The binder covered a surface of a bacterial polyketide cyclase formed mainly by loops and an adjoining helical stretch, where prolines and aliphatic side chains lay among several aspartates. The binder was a 94-residue minibinder. All structures and outcomes described here were computed, and none has been checked by experiment.

Target sequence: MHVYRSMILNAPIDAVWSAVRAFDGVDQWNPGVAAARMETGSATAVGSIRHLDIVDGAVFRETLLELSDVEHFYTYDIIDSPLPVQNYVSTHRFIPITHTNQTLGVWESRFDCARDLERDMETIVGDQIYIGGMTGLNTHLTGENHG

Starting binder sequence: DHGEDDDLIMMALYALMGFFFAIMKSLMKMIERLEEEEDEHDHDHDHDDERMVRALYDIIKIALRIITEAADAAQELEEEQRRRRRHHHHHHHQ

This is the structural model for those sequences.
């Protein structure tokens, strides 16, 4: 199945990309991620693996498959997670909106799952992870989370 | 005492989600073993294995719905906490 979500981010492309390009930097902007670290490799090297501790106690281990500083995207898979999915490949892409100096964030994936689970996976992956994560990213970039 | 009660509720919601995620991971491992056994044994247990696999997927579906509802509740509580903090901050600055 294919999951696609997009959101306008209220920051210019350079600020967005600086915030997201480190593969283990996701715990700095995504409120669902309690801690992130590189398990192997480096934060921008293809083939590197990140370990994510989710706030609910779940663990995700993910491989960086591609990163482009020119086109502002990275692609990754899941090598270990509690999600009932197989062959998961996802891309985070960011596109400048030059008229308003904003950024279109695009988060999409392709994966296999049982047909009966597709609606639940659309909700969890698309609405909770992708929209929830990009909402957190927007808050991080705009500073609305002043503590 | 709202802040401490809200924090306890958030922790309980995350613990519930984590519990059902762990269950789903175990159920997926069972499905994988049953599907491997079906391929190896070929004929004697195919119908029983198919029934068991369907039952395991039905349980996974229930777990996903509980996780979804818990996540929605956690999001609503976090949004309410943010509204209270912004309201309190603005009015406190007399």
């Amino acid at each position: 199945m294919h999951v696609y979500r997009s959101m306008i981010l209220n920051a210019p492309i350079d600020a967005v990309w600086s915030a997201v390009r480190a593969f283990d930097g996701v715990d700095q902007w995504n409120p669902g991620v309690a801690a992130a670290r590189m398990e192997t490799g480096s934060a921008t090297a293809v083939g590197s693996i990140r370990h994510l501790d989710i706030v609910d106690g779940a663990v995700f281990r993910e491989t960086l498959l591609e990163l482009s500083d020119v086109e502002h995207f990275y692609t990754y898979d899941i090598i270990d997670s509690p999600l009932p999915v197989q062959n998961y490949v996802s891309t985070h892409r960011f596109i400048p909106i030059t008229h308003t100096n904003q950024t279109l964030g695009v988060w999409e994936s392709r994966f296999d799952c049982a047909r009966d689970l597709e609606r639940d996976m659309e909700t969890i992956v698309g609405d909770q992870i992708y929209i929830g994560g990009m909402t957190g990213l927007n808050t991080h970039l705009t500073g609305e989370n002043h503590g | 005492d709202h802040g401490e009660d809200d924090d306890l509720i958030m922790m309980a919601l995350y613990a519930l989600m984590g519990f059902f995620f762990a269950i789903m991971k175990s159920l997926m491992k069972m499905i994988e073993r049953l599907e491997e056994e079906e391929d190896e044994h070929d004929h004697d247990h195919d119908h029983d294995d198919e029934r068991m696999v369907r039952a395991l997927y039905d349980i996974i579906k229930i777990a996903l719905r509980i996780i979804t509802e818990a996540a929605d509740a956690a999001q609503e509580l976090e949004e309410e906490q943010r509204r209270r903090r912004r309201h309190h901050h603005h009015h406190h600055h007399q």

In the starting model, helix 1 of the binder lay along the target loops carrying V55, D56, P82 and P84, and binder K25 formed a salt bridge with target D80. Helix 2 ran from target A114 to Q128 and also reached P84. Each variant was built on the current lead, initially the starting design, and compared with it. All substitutions were in the binder.

F21N replaced a helix 1 phenylalanine that rested against target D56 and P82. The variant ranked lower. The model could not place it reliably on the target, perhaps because a small polar amide offered too little nonpolar surface to cover the proline ring.

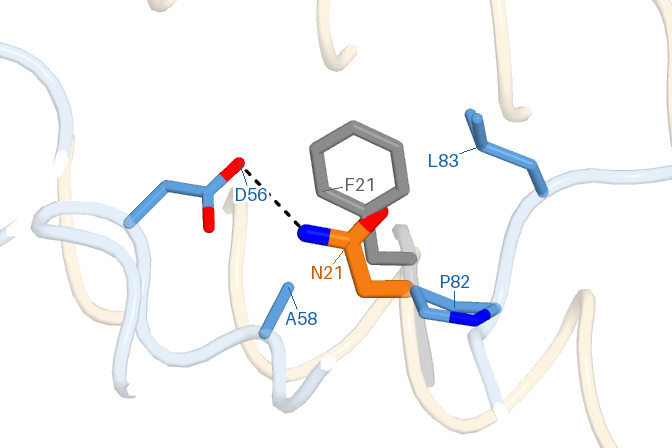
F21N beside target D56, A58, P82 and L83, with the old side chain in gray, the new one in orange and target residues in blue. The close-ups each come from a single predicted structure, whose polar contacts are dashed; the discussion ignores those that don't recur across predictions.

L64A shortened a helix 2 leucine nestled among target P84, L117, D120, M121 and I124. Predicted affinity fell. The binding arrangement became uncertain, as might be expected if a methyl group left this largely hydrophobic hollow unfilled.

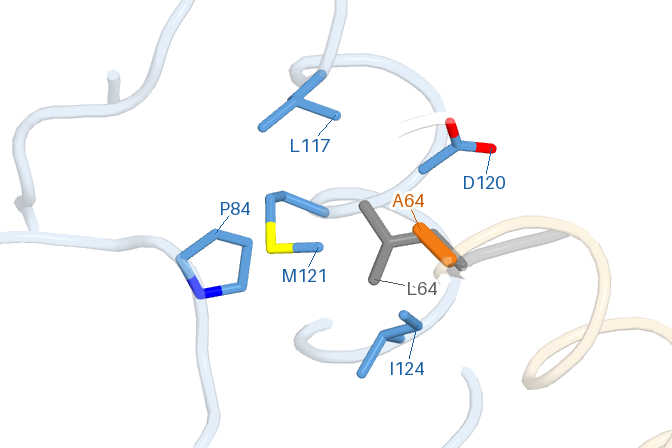
L64A with target P84, L117, D120, M121 and I124.

K61R exchanged one basic residue for another in helix 2, where the lysine lay against target L117. The substitution was predicted to be neutral. Arginine kept that contact and added a salt bridge to target D116, but the variant was not retained. A charge pair near solvent may gain little once the cost of shedding water is paid.

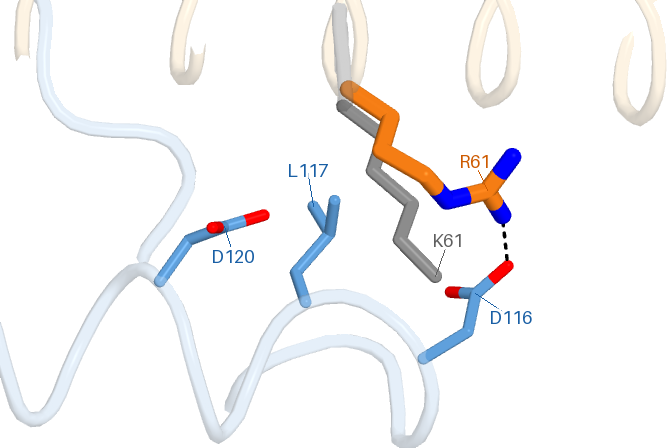
K61R with target D116, L117 and D120.

R82A removed a helix 2 arginine that had no persistent contact with the target. It was predicted to be harmless. Alanine likewise made no lasting contact, consistent with a position outside the interface.

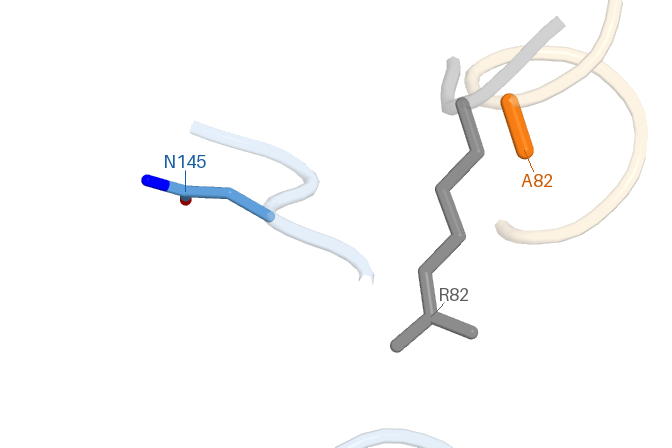
R82A with target N145.

R82Y put an aromatic ring in place of the same uninvolved arginine. The ranking was essentially unchanged. Tyrosine only grazed target H146, apparently too lightly to matter, and the lead kept its arginine.

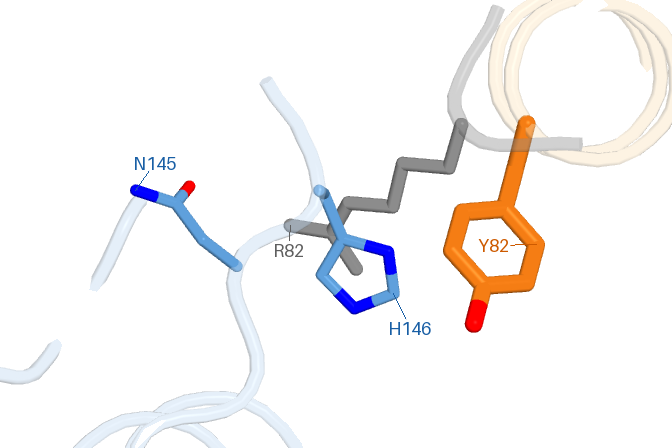
R82Y with target N145 and H146.

M24Y altered a helix 1 methionine that brushed target P82 and P84. This variant was predicted to bind far worse. No dependable model of the complex emerged, and the bulky, rigid ring may have been too large for the space beside the proline loop.

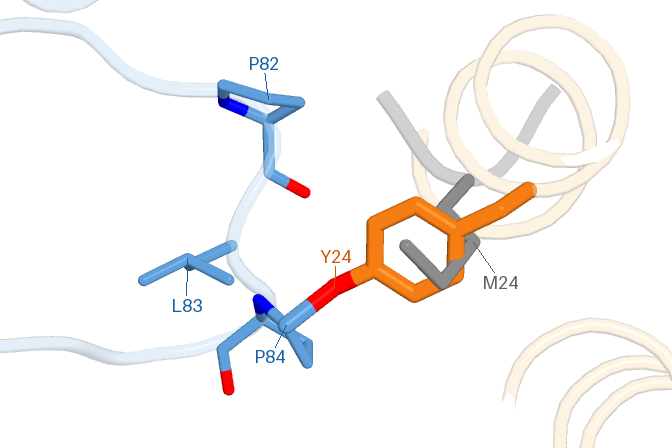
M24Y with target P82, L83 and P84.

F21L substituted an aliphatic side chain for the ring lying on target D56 and P82. Predicted affinity stayed about level. Leucine preserved both contacts, suggesting that nonpolar bulk was sufficient in this background, but the substitution was not carried forward.

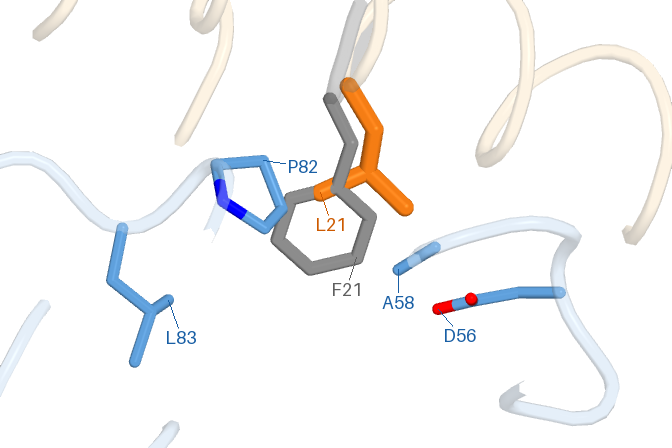
F21L with target D56, A58, P82 and L83.

F21H offered target D56 and P82 an imidazole instead of the phenyl ring. It was predicted to be deleterious. Its placement on the target was doubtful, as with asparagine. Taken with the leucine result, this implied that hydrophobicity mattered more at position 21 than ring shape.

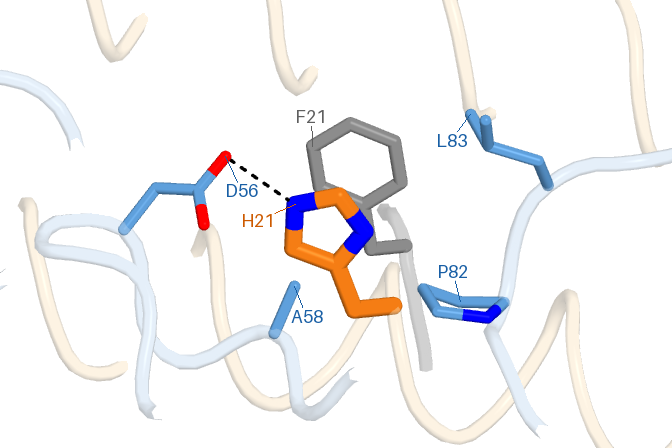
F21H with target D56, A58, P82 and L83.

K61Q replaced the lysine next to target L117 with an uncharged amide. The variant ranked higher and became the current lead. Glutamine still lay against L117 and formed a hydrogen bond to the backbone of target D116. Its shorter, neutral side chain probably suited close approach to the main chain better than the charged ends of lysine or arginine did.

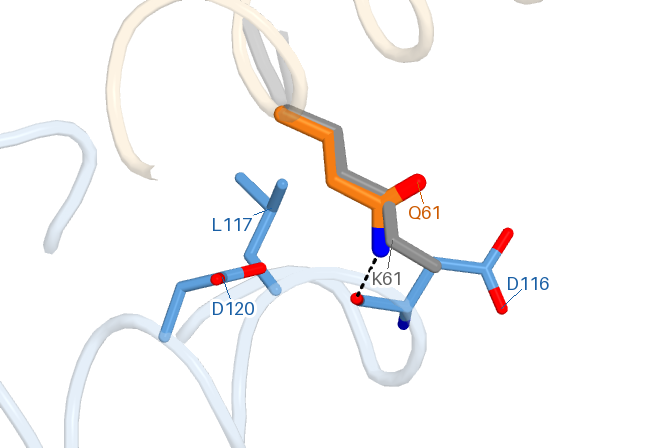
K61Q with target D116, L117 and D120.

M24T, made on the lead containing Q61, introduced a small, β-branched residue where methionine only skimmed target P82. Predicted affinity rose sharply, and this variant took over as the current lead. Threonine packed against target P84, while binder F21 gained contact with target L83 and lost it with target A58. A compact side chain may have let helix 1 settle more snugly on the loop, which would also fit the large loss with tyrosine.

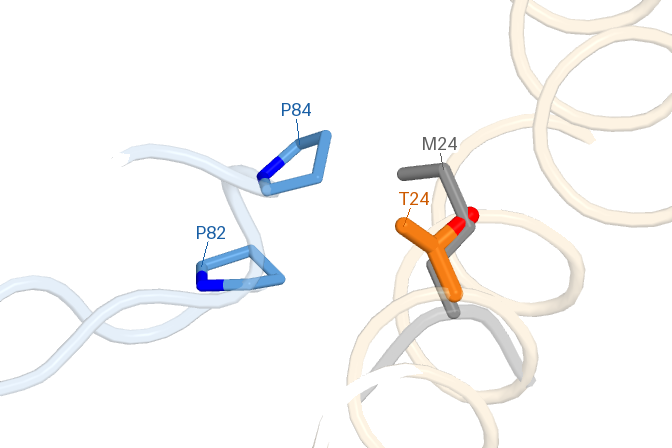
M24T with target P82 and P84.

F21L was then tested with T24 and Q61 present, where the phenylalanine touched target D56, P82 and L83. This time the variant was predicted to bind worse. Leucine held on to P82 alone. The adjusted interface seemed to need the longer reach of phenylalanine, so a substitution tolerated in one background carried a cost in another.

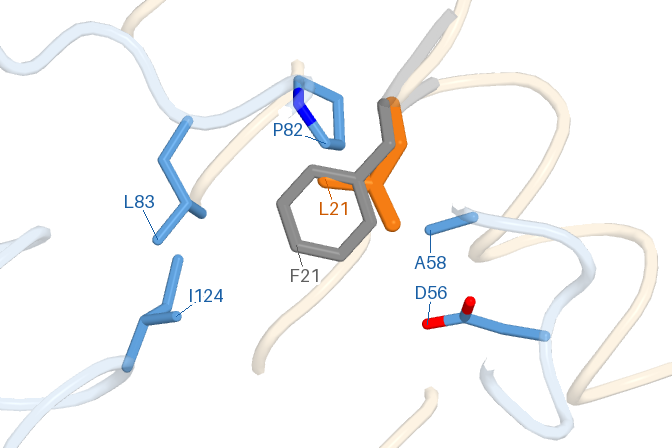
F21L with target D56, A58, P82, L83 and I124.

Q61K restored the original lysine in place of the glutamine that bonded to the target D116 backbone and lay against L117. It ranked much lower. Lysine made only glancing contact with target D116, L117 and D120, and the hydrogen bond was gone. This supported a specific role for the amide, even among acidic residues that might seem to invite a positive charge.

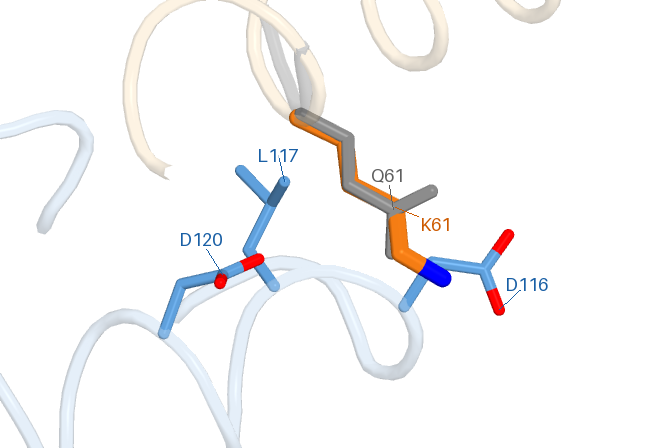
Q61K with target D116, L117 and D120.

L64A was repeated on the current lead, in which the leucine still contacted target P84, L117, D120, M121 and I124. The substitution was predicted to be highly harmful. Once more the binder could not be positioned with confidence. The gains at positions 24 and 61 evidently did not compensate for emptying this hydrophobic site.

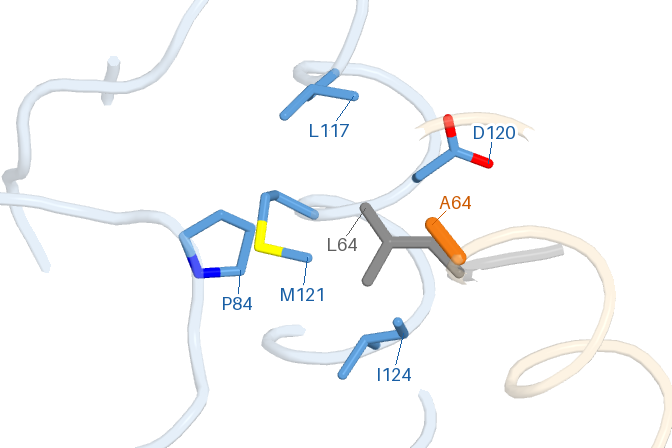
L64A laid onto the earlier design's pose, with target P84, L117, D120, M121 and I124.

Y14P changed a helix 1 tyrosine that covered target V55 and D56. Predicted affinity fell steeply. Proline touched D56 but not V55. Losing the broad ring was a likely cause, and proline, which lacks a backbone amide hydrogen, may also have distorted the helix.

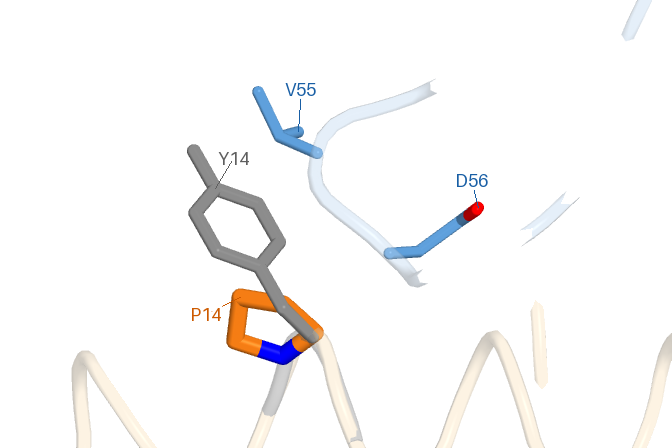
Y14P with target V55 and D56.

Y14L placed a helix-compatible hydrophobic residue at the same site over target V55 and D56. The variant ranked far below the current lead. Leucine also reached only D56, and in helix 2 binder R65 lost a salt bridge with target D120. Helix distortion alone therefore seemed unlikely to explain the sensitivity of position 14. Both variants pointed to a need to reach V55, although neither separated the role of the ring from that of the hydroxyl.

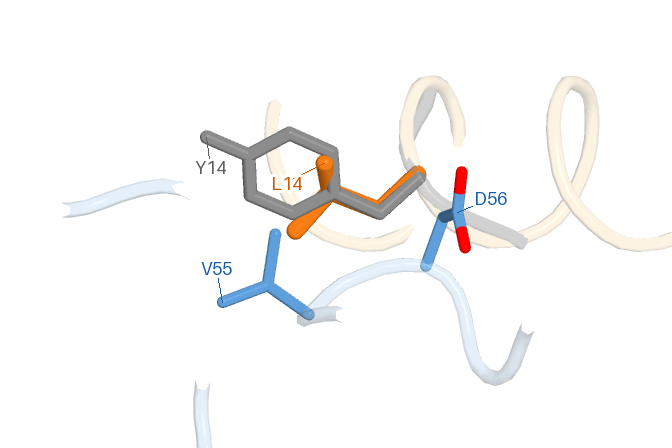
Y14L with target V55 and D56.

M28R introduced a positive charge at a helix 1 methionine that leaned on target P84. It was predicted to be strongly deleterious. The complex had no well-defined arrangement, plausibly because a guanidinium group was costly to bury against a nonpolar proline.

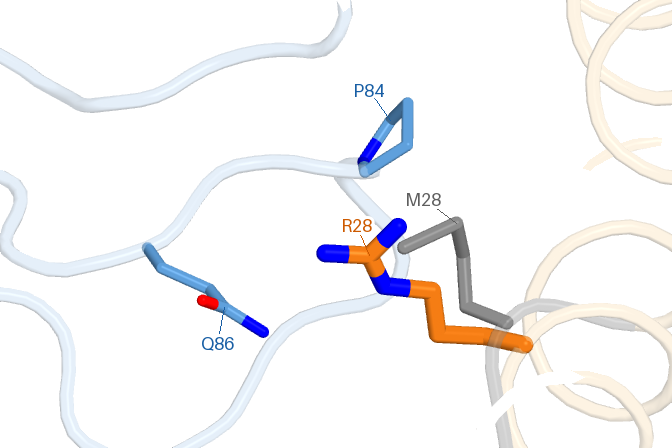
M28R laid onto the earlier design's pose, with target P84 and Q86.

The best design overall carried K61Q and M24T. It ranked far higher than the starting design, and its interface was modelled with confidence.

Final binder sequence: DHGEDDDLIMMALYALMGFFFAITKSLMKMIERLEEEEDEHDHDHDHDDERMVRALYDIIQIALRIITEAADAAQELEEEQRRRRRHHHHHHHQ

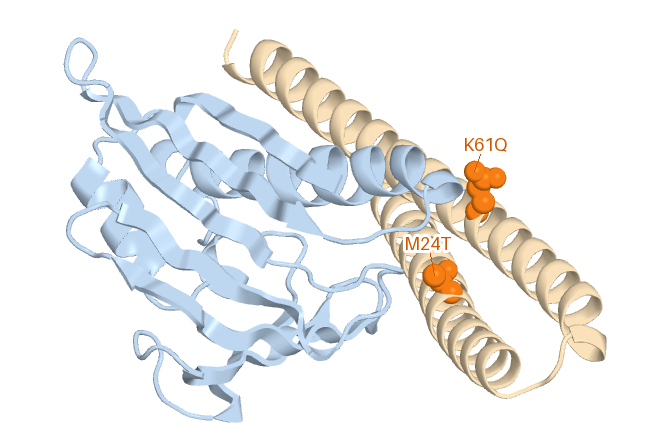
The final complex, with the target in pale blue, the binder in pale orange and the side chains that differ from the start as orange spheres.

The predictions favored a binder that enclosed the target's P82–P84 loop and the neighboring L117, M121 and I124 with closely fitted, mostly nonpolar side chains. On helix 1, this meant tyrosine at position 14 to reach V55, phenylalanine at 21 to span D56, P82 and L83, and a compact threonine at 24 with methionine at 28 against P84. On helix 2, it meant leucine at 64 to fill the hydrophobic hollow and a neutral amide at 61 to bond to the D116 backbone. Binder K25, E32 and R65 supplied polar contacts to target D80, Q86 and D120, respectively, but were not themselves varied, and binder position 82 was indifferent to the substitutions tried. The models argued against proline or leucine at 14, polar or shorter side chains at 21, a bulky ring at 24, arginine at 28 and truncation at 64. At position 61, positive charge was less favorable than glutamine despite the nearby aspartates.